The target is an SRPBCC domain-containing protein from Sphingomonas.

Target sequence: MSDKTVIRPDPLVSDRHFDAPRALVFRAWTTAEHIRAWFSPEGMTTPEAVVEFRPGGRFEICMEAPDGEQYWSRGSFIDIVENEKIVWEAGGHANEERTSSFHVVTTVEFTDDSAGTNMHVHQAYEVYDDAGIAAVGGAPEGWRTTLDKLEREVTRMKAG

Starting minibinder sequence: SNLNITKEYFPYPIYVYKMIKKLLKEGGDPEDIKTLLEILLDQIKDIATPEDLKRLKELIKNPKTAEELLDLLIEVQIRHLRNQ

This is the structural model for those sequences.
Amino acid sequence: MSDKTVIRPDPLVSDRHFDAPRALVFRAWTTAEHIRAWFSPEGMTTPEAVVEFRPGGRFEICMEAPDGEQYWSRGSFIDIVENEKIVWEAGGHANEERTSSFHVVTTVEFTDDSAGTNMHVHQAYEVYDDAGIAAVGGAPEGWRTTLDKLEREVTRMKAG
Amino acid sequence: SNLNITKEYFPYPIYVYKMIKKLLKEGGDPEDIKTLLEILLDQIKDIATPEDLKRLKELIKNPKTAEELLDLLIEVQIRHLRNQ
């Protein structure tokens, strides 16, 4: 990718239904303990997370590959409306590097329906280099499998 | 192969991209580089033209063309993102 051009793709939109009350689904986002349980794509784990759950608070997630390589998403919460909406921004980092290949603003909205909770996720990207191009190219699949793990965590939370 | 990477590890292409660049720079095992390139190829094959796919499949056969293959993979993704 030319260093002269920032790419802003169409937003990535995901919708997911949960057989669970809205407050329970929302709660899975609110603590480092919950985030560590689900916030990484399938095949990876989440050994560390910082979740200062308030506007301006840190939201930083370490995701670890099977070979031990670590990838950090580092950012902060922008807006939180209890049980209704979470907005955060983040850049993509590898291990402790501060040079970002992309920046994303994510908005998560929770609404009730007759069978539980609908969660709508909207992600607006700015992409700065070839590594960022690769990252965004994988984001639909990566996010889909991350949300599969969220479904399992919500199920675990219901059971106990 | 020194890598414990499978196609099920797919969701983090930025990690795969950075590992390919590292291995190419350090003279890593060509089989490991090929495995990582195949992960990226699988990600984009639904958005590539038939001509791109033909070229990509030829390039993956020869470890000496790994950088050209990576550049083409990125170019395919750039075209896709700009046409959204």

All structures and binding outcomes described here are computed predictions, and none has been measured in an experiment.

## Round 1: positions 17, 19 and 43

Changing the binder's tyrosine 17 to valine, methionine 19 to tyrosine and glutamine 43 to leucine is predicted to weaken binding, so the starting design remains the reference. Tyr17 rests against the target's Asp130, Ala131 and Ala134, while Met19 only grazes target Asp67 and Gln43 has no consistent partner. Losing the Tyr17 ring is a plausible cause, but the variant cannot be placed reliably and the changes are not separated.

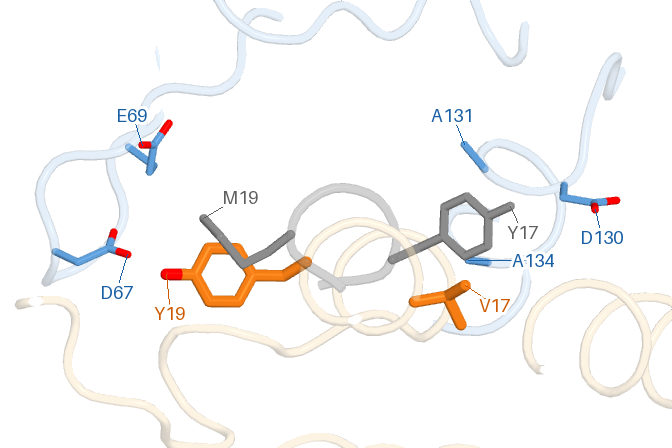
Tyrosine 17 to valine and methionine 19 to tyrosine, overlaid on the earlier pose, with old side chains gray, new ones orange and target Asp67, Glu69, Asp130, Ala131 and Ala134 blue. In every panel, a dashed line is a polar contact in that particular model; the discussion ignores those that don't recur across predictions.

## Round 2: position 74

Isoleucine 74 to tyrosine, in the binder's helix 4, is expected to hurt. Ile74 sits against target Asp130 and Ile133, whereas the variant has no dependable binding pose. The ring may be too bulky for this spot.

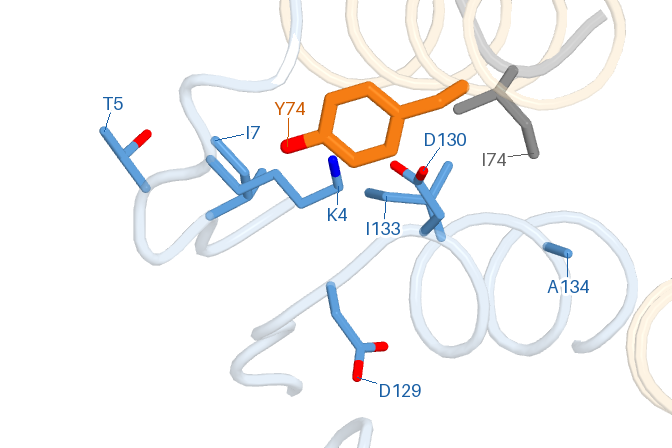
Isoleucine 74 to tyrosine, near target Ile7, Asp130, Ile133 and Ala134.

## Round 3: position 15

With tyrosine 15 changed to asparagine in the binder's helix 1, the modelled interface improves greatly. Tyr15 hydrogen-bonds to target Asp67 and leans on Glu69, while Asn15 instead hydrogen-bonds to Tyr71 on a target strand.

The binder's adjoining loop gains contacts, Phe10 with target Asp67 and Pro11 with target Gly43 and Pro66, although binder Tyr12, Lys18 and Gln84 give some up. The shorter polar side chain may let this region settle more comfortably. This variant becomes the reference.

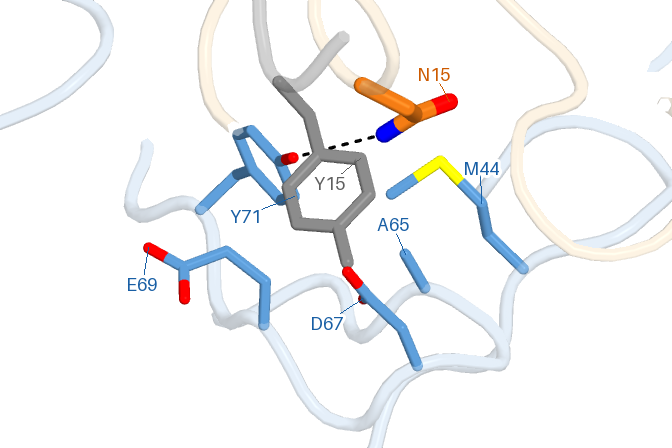
Tyrosine 15 to asparagine, with target Asp67, Glu69 and Tyr71.

## Round 4: positions 10, 74 and 84

Together, phenylalanine 10 to histidine, isoleucine 74 to phenylalanine and glutamine 84 to histidine are predicted to be very harmful. In the reference, Phe10 meets target Asp67, Ile74 meets target Asp130 and Ile133, and Gln84 meets target Asp10. The variant's placement is too uncertain to read new contacts. A ring at 74 echoes round 2, but the histidines could also contribute.

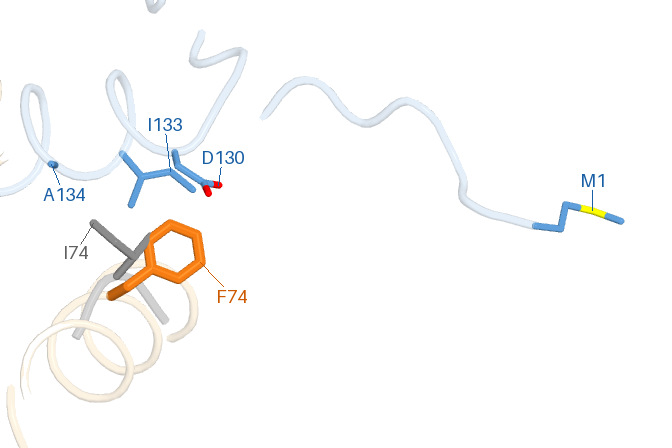
Isoleucine 74 to phenylalanine, beside target Met1, Asp130, Ile133 and Ala134.

## Round 5: position 40

Leucine 40 to tyrosine, in the binder's helix 2, is predicted to strengthen binding. Leu40 has no lasting contact with the target, and Tyr40 only brushes its Ala134. Hydrogen bonds appear elsewhere, from binder Lys18 and Gln84 to the backbones of target Ala94 and Asp10 respectively, so the benefit may be indirect. The reference now carries Asn15 and Tyr40.

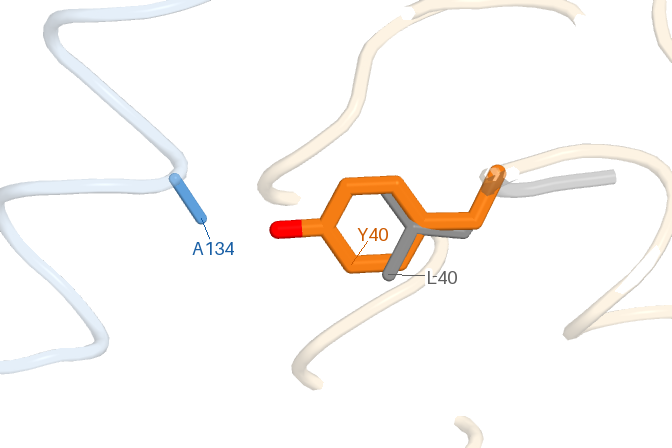
Leucine 40 to tyrosine, with target Ala134.

## Round 6: positions 8, 14 and 78

The combination of glutamate 8 to asparagine, isoleucine 14 to valine and isoleucine 78 to leucine is predicted to be harmless, with no clear gain, and is not kept. Position 8 still skims target Pro66, and Leu78 still touches target Ile7 and Ile133. The shorter Val14 keeps target Tyr71, Ala134 and Ala135 but loses Ala94 and Ala131. These conservative changes seem tolerated, even though binder Pro13, Lys18 and Gln77 also lose interactions.

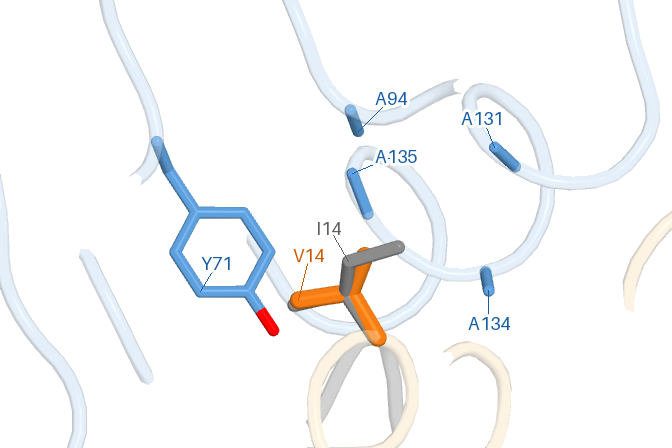
Isoleucine 14 to valine, among target Tyr71, Ala94, Ala131, Ala134 and Ala135.

## Round 7: position 12

The modelled interface deteriorates sharply on changing tyrosine 12 to valine. From the binder's loop, Tyr12 lies against target Pro41, Glu42, Glu141 and Gly142, and hydrogen-bonds to Thr145 and the Glu42 backbone. Val12 retains only Pro41, and binder Tyr9 and Ile14 lose contacts too. Valine probably lacks both the reach and the hydroxyl needed to bridge this target loop and helix.

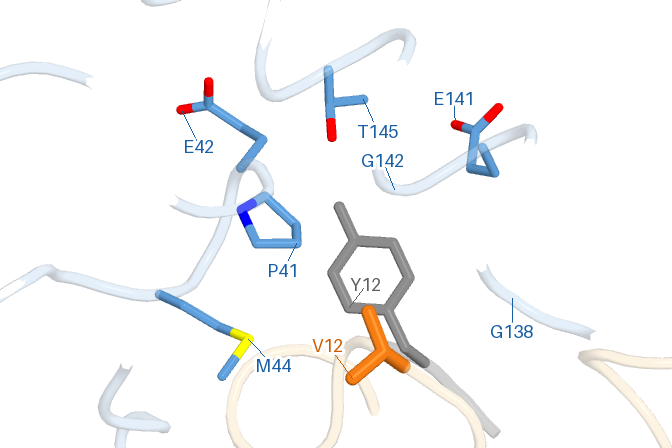
Tyrosine 12 to valine, with target Pro41, Glu42, Glu141, Gly142 and Thr145.

## Round 8: position 17

Tyrosine 17 to isoleucine underperforms in silico by a wide margin. Tyr17 covers Asp130, Ala131 and Ala134 on a target helix, and with isoleucine no trustworthy pose emerges. This isolates a position altered in round 1, and suggests that a flat ring suits the alanine-rich surface better than a branched aliphatic side chain.

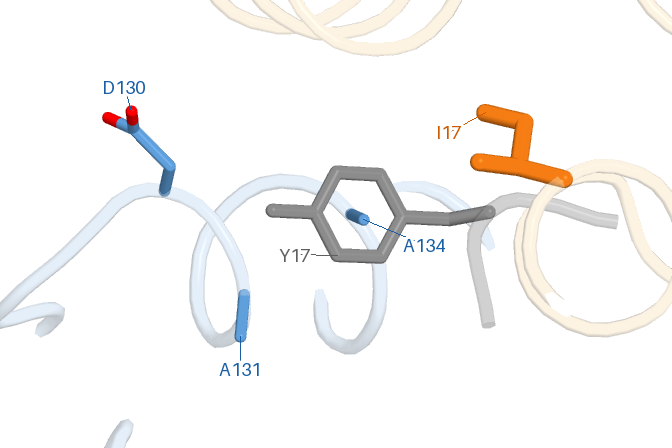
Tyrosine 17 to isoleucine, facing target Asp130, Ala131 and Ala134.

## Round 9: positions 10, 15 and 84

Changing phenylalanine 10 to histidine, asparagine 15 to methionine and glutamine 84 to isoleucine is expected to hurt. Position 10 loses its faint contact with target Asp67. Met15 trades the hydrogen bond to target Tyr71 for packing against Met44, Ala65 and Tyr71, and Ile84 holds target Asp10 only through a hydrogen bond between backbones. Binder Tyr9 and Tyr12 also shed contacts. Losing Asn15's polar interaction may matter, but no change is tested alone.

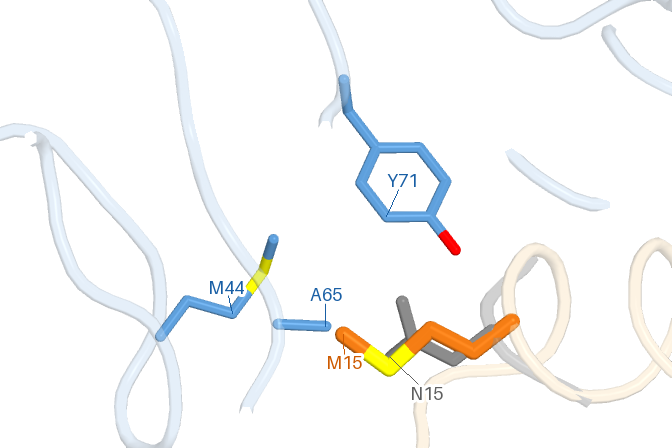
Asparagine 15 to methionine, near target Met44, Ala65 and Tyr71.

## Round 10: position 77

Glutamine 77 to leucine, in the binder's helix 4, is predicted to be harmful. Both side chains touch target Ile133, so the contacts do not explain the result.

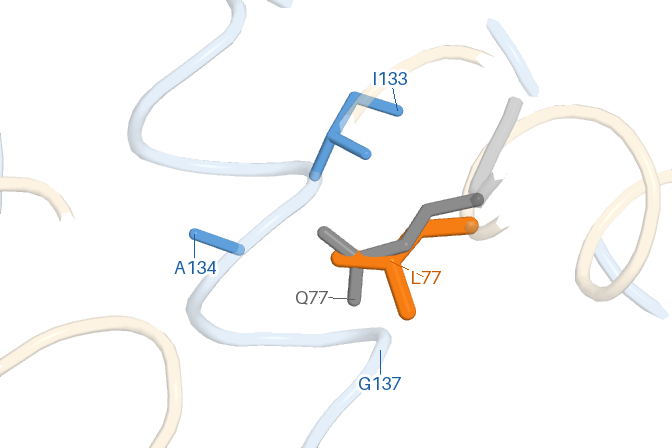
Glutamine 77 to leucine, with target Ile133, Ala134 and Gly137.

## Round 11: position 74

Binding is predicted to weaken with isoleucine 74 changed to serine. Ile74 fits against target Asp130 and Ile133, whereas Ser74 scarcely reaches Ile133, and binder Gln84 loses its hydrogen bond to target Asp10. Since tyrosine also fares poorly here, the site appears to prefer a medium-sized hydrophobic side chain.

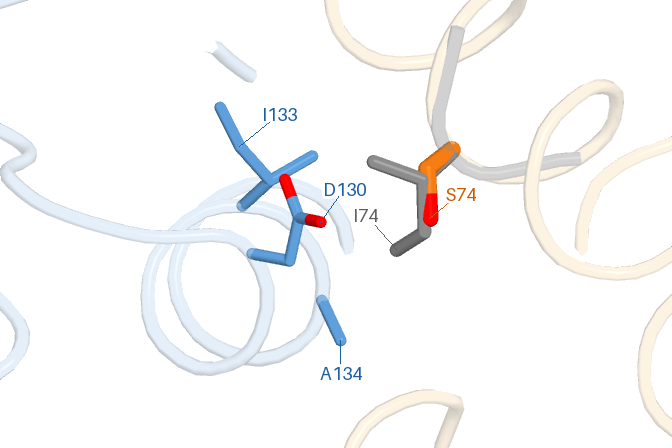
Isoleucine 74 to serine, beside target Asp130, Ile133 and Ala134.

## Round 12: position 9

Tyrosine 9 to histidine leaves predicted binding about the same, and the reference stands. His9 stays against target Pro66 but gives up tyrosine's hydrogen bond to that backbone and its contact with target Asp67. Binder Ile14 exchanges target Ala94 for His93, and binder Lys18 loses its hydrogen bond to Ala94. The extra interactions of Tyr9 seem dispensable.

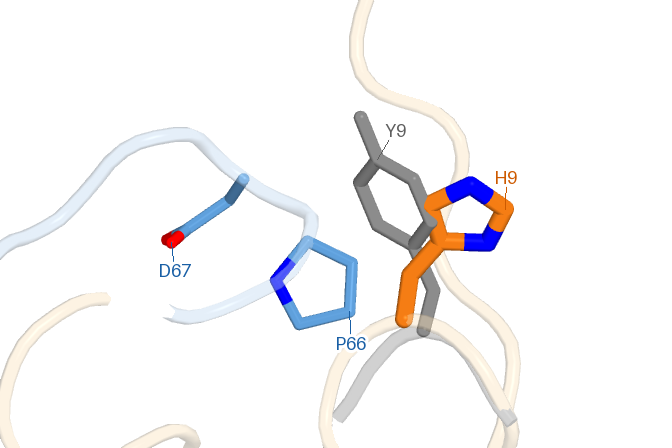
Tyrosine 9 to histidine, with target Pro66 and Asp67.

## Round 13: positions 11, 12 and 14

A variant combining proline 11 to valine, tyrosine 12 to phenylalanine and isoleucine 14 to tyrosine severely underperforms in silico. Val11 and Tyr14 keep their predecessors' partners. Phe12, lacking the hydroxyl, loses the hydrogen bonds to target Glu42 and Thr145 and lies against Met44 and Tyr71 instead. Binder Tyr9's hydrogen bond to target Pro66 also goes, as does binder Lys25's salt bridge with target Glu96. Round 7 makes position 12 a likely contributor, though lost proline rigidity or added bulk at 14 could matter too.

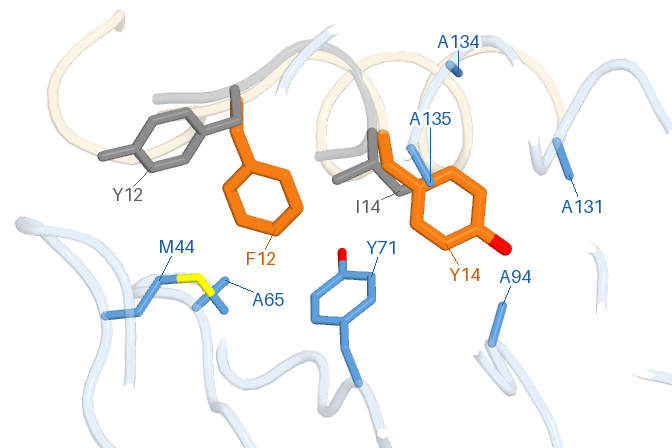
Isoleucine 14 to tyrosine and tyrosine 12 to phenylalanine, among target Met44, Tyr71, Ala94 and Ala134.

## Round 14: position 77

On changing glutamine 77 to tyrosine, the modelled interface deteriorates. The ring keeps target Ile133 and adds Gly137, and binder Asp71 reaches target Met1, but binder Lys25 loses its salt bridge with target Glu96. As leucine also underperforms, a flexible polar side chain may suit position 77 better than a more hydrophobic one.

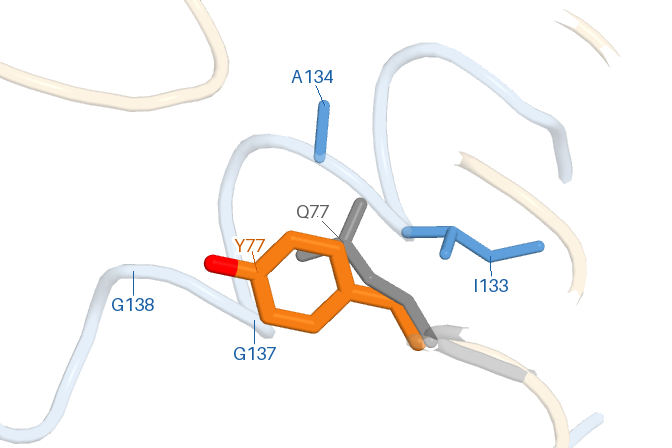
Glutamine 77 to tyrosine, near target Ile133, Ala134, Gly137 and Gly138.

## Round 15: positions 9, 18 and 78

Tyrosine 9 to threonine, lysine 18 to arginine and isoleucine 78 to alanine are together expected to help, and all are kept. Thr9 only grazes target Pro66 and Asp67, without tyrosine's hydrogen bond. Arg18 preserves lysine's interactions, including the salt bridge with target Glu69 and the hydrogen bond to the Ala94 backbone. Ala78 keeps target Ile133 but loses Ile7.

Binder Leu81 gains target Gly137, while binder Gln77 leaves target Ile133 and binder Gln84 loses its hydrogen bond. The contacts offer no clear explanation, and no single change can take the credit.

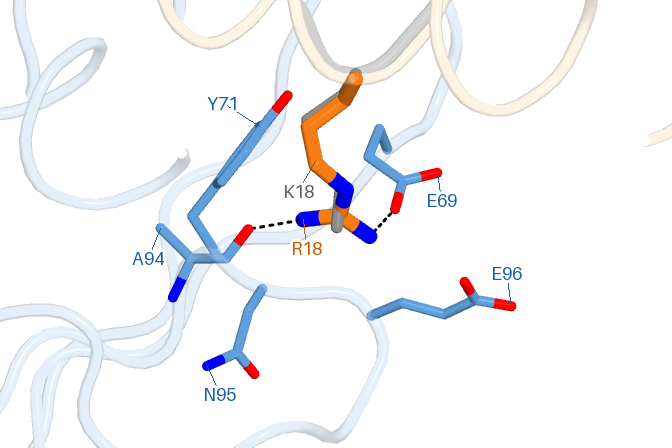
Lysine 18 to arginine, with target Glu69, Tyr71, Ala94 and Glu96.

## What the target wants

The best design of the series comes from round 15 and far outperforms the start in silico. It carries Thr9, Asn15, Arg18, Tyr40 and Ala78, and its interface is predicted with confidence.

Final sequence: SNLNITKETFPYPINVYRMIKKLLKEGGDPEDIKTLLEIYLDQIKDIATPEDLKRLKELIKNPKTAEELLDLLIEVQARHLRNQ

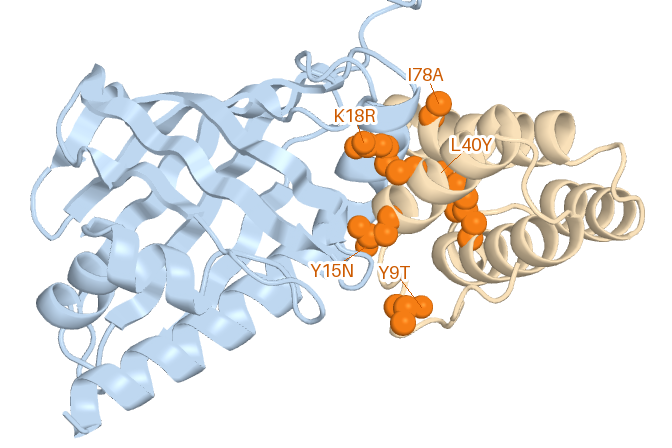
The whole final complex, with the target pale blue, the binder pale orange and side chains that differ from the start as orange spheres.

The predictions favor an interface built on the binder's helix 1 and the loop before it. They call for tyrosine at 12 to bridge target Glu42 and Thr145, asparagine at 15 to hydrogen-bond to target Tyr71, and tyrosine at 17 to cover the target helix around Ala131. The best model also has an aliphatic residue at 14, and positive charges at 18 and 25 facing target Glu69 and Glu96.

On the binder's helix 4, the predictions favor isoleucine at 74, which joins binder Leu81 against target Ile133, and glutamine at 77. Tyrosine is preferred to leucine at binder position 40, while 9 and 78 accept smaller residues in the variants tried. The changes to avoid are branched aliphatic residues at 12 or 17, a ring or serine at 74, and leucine or tyrosine at 77.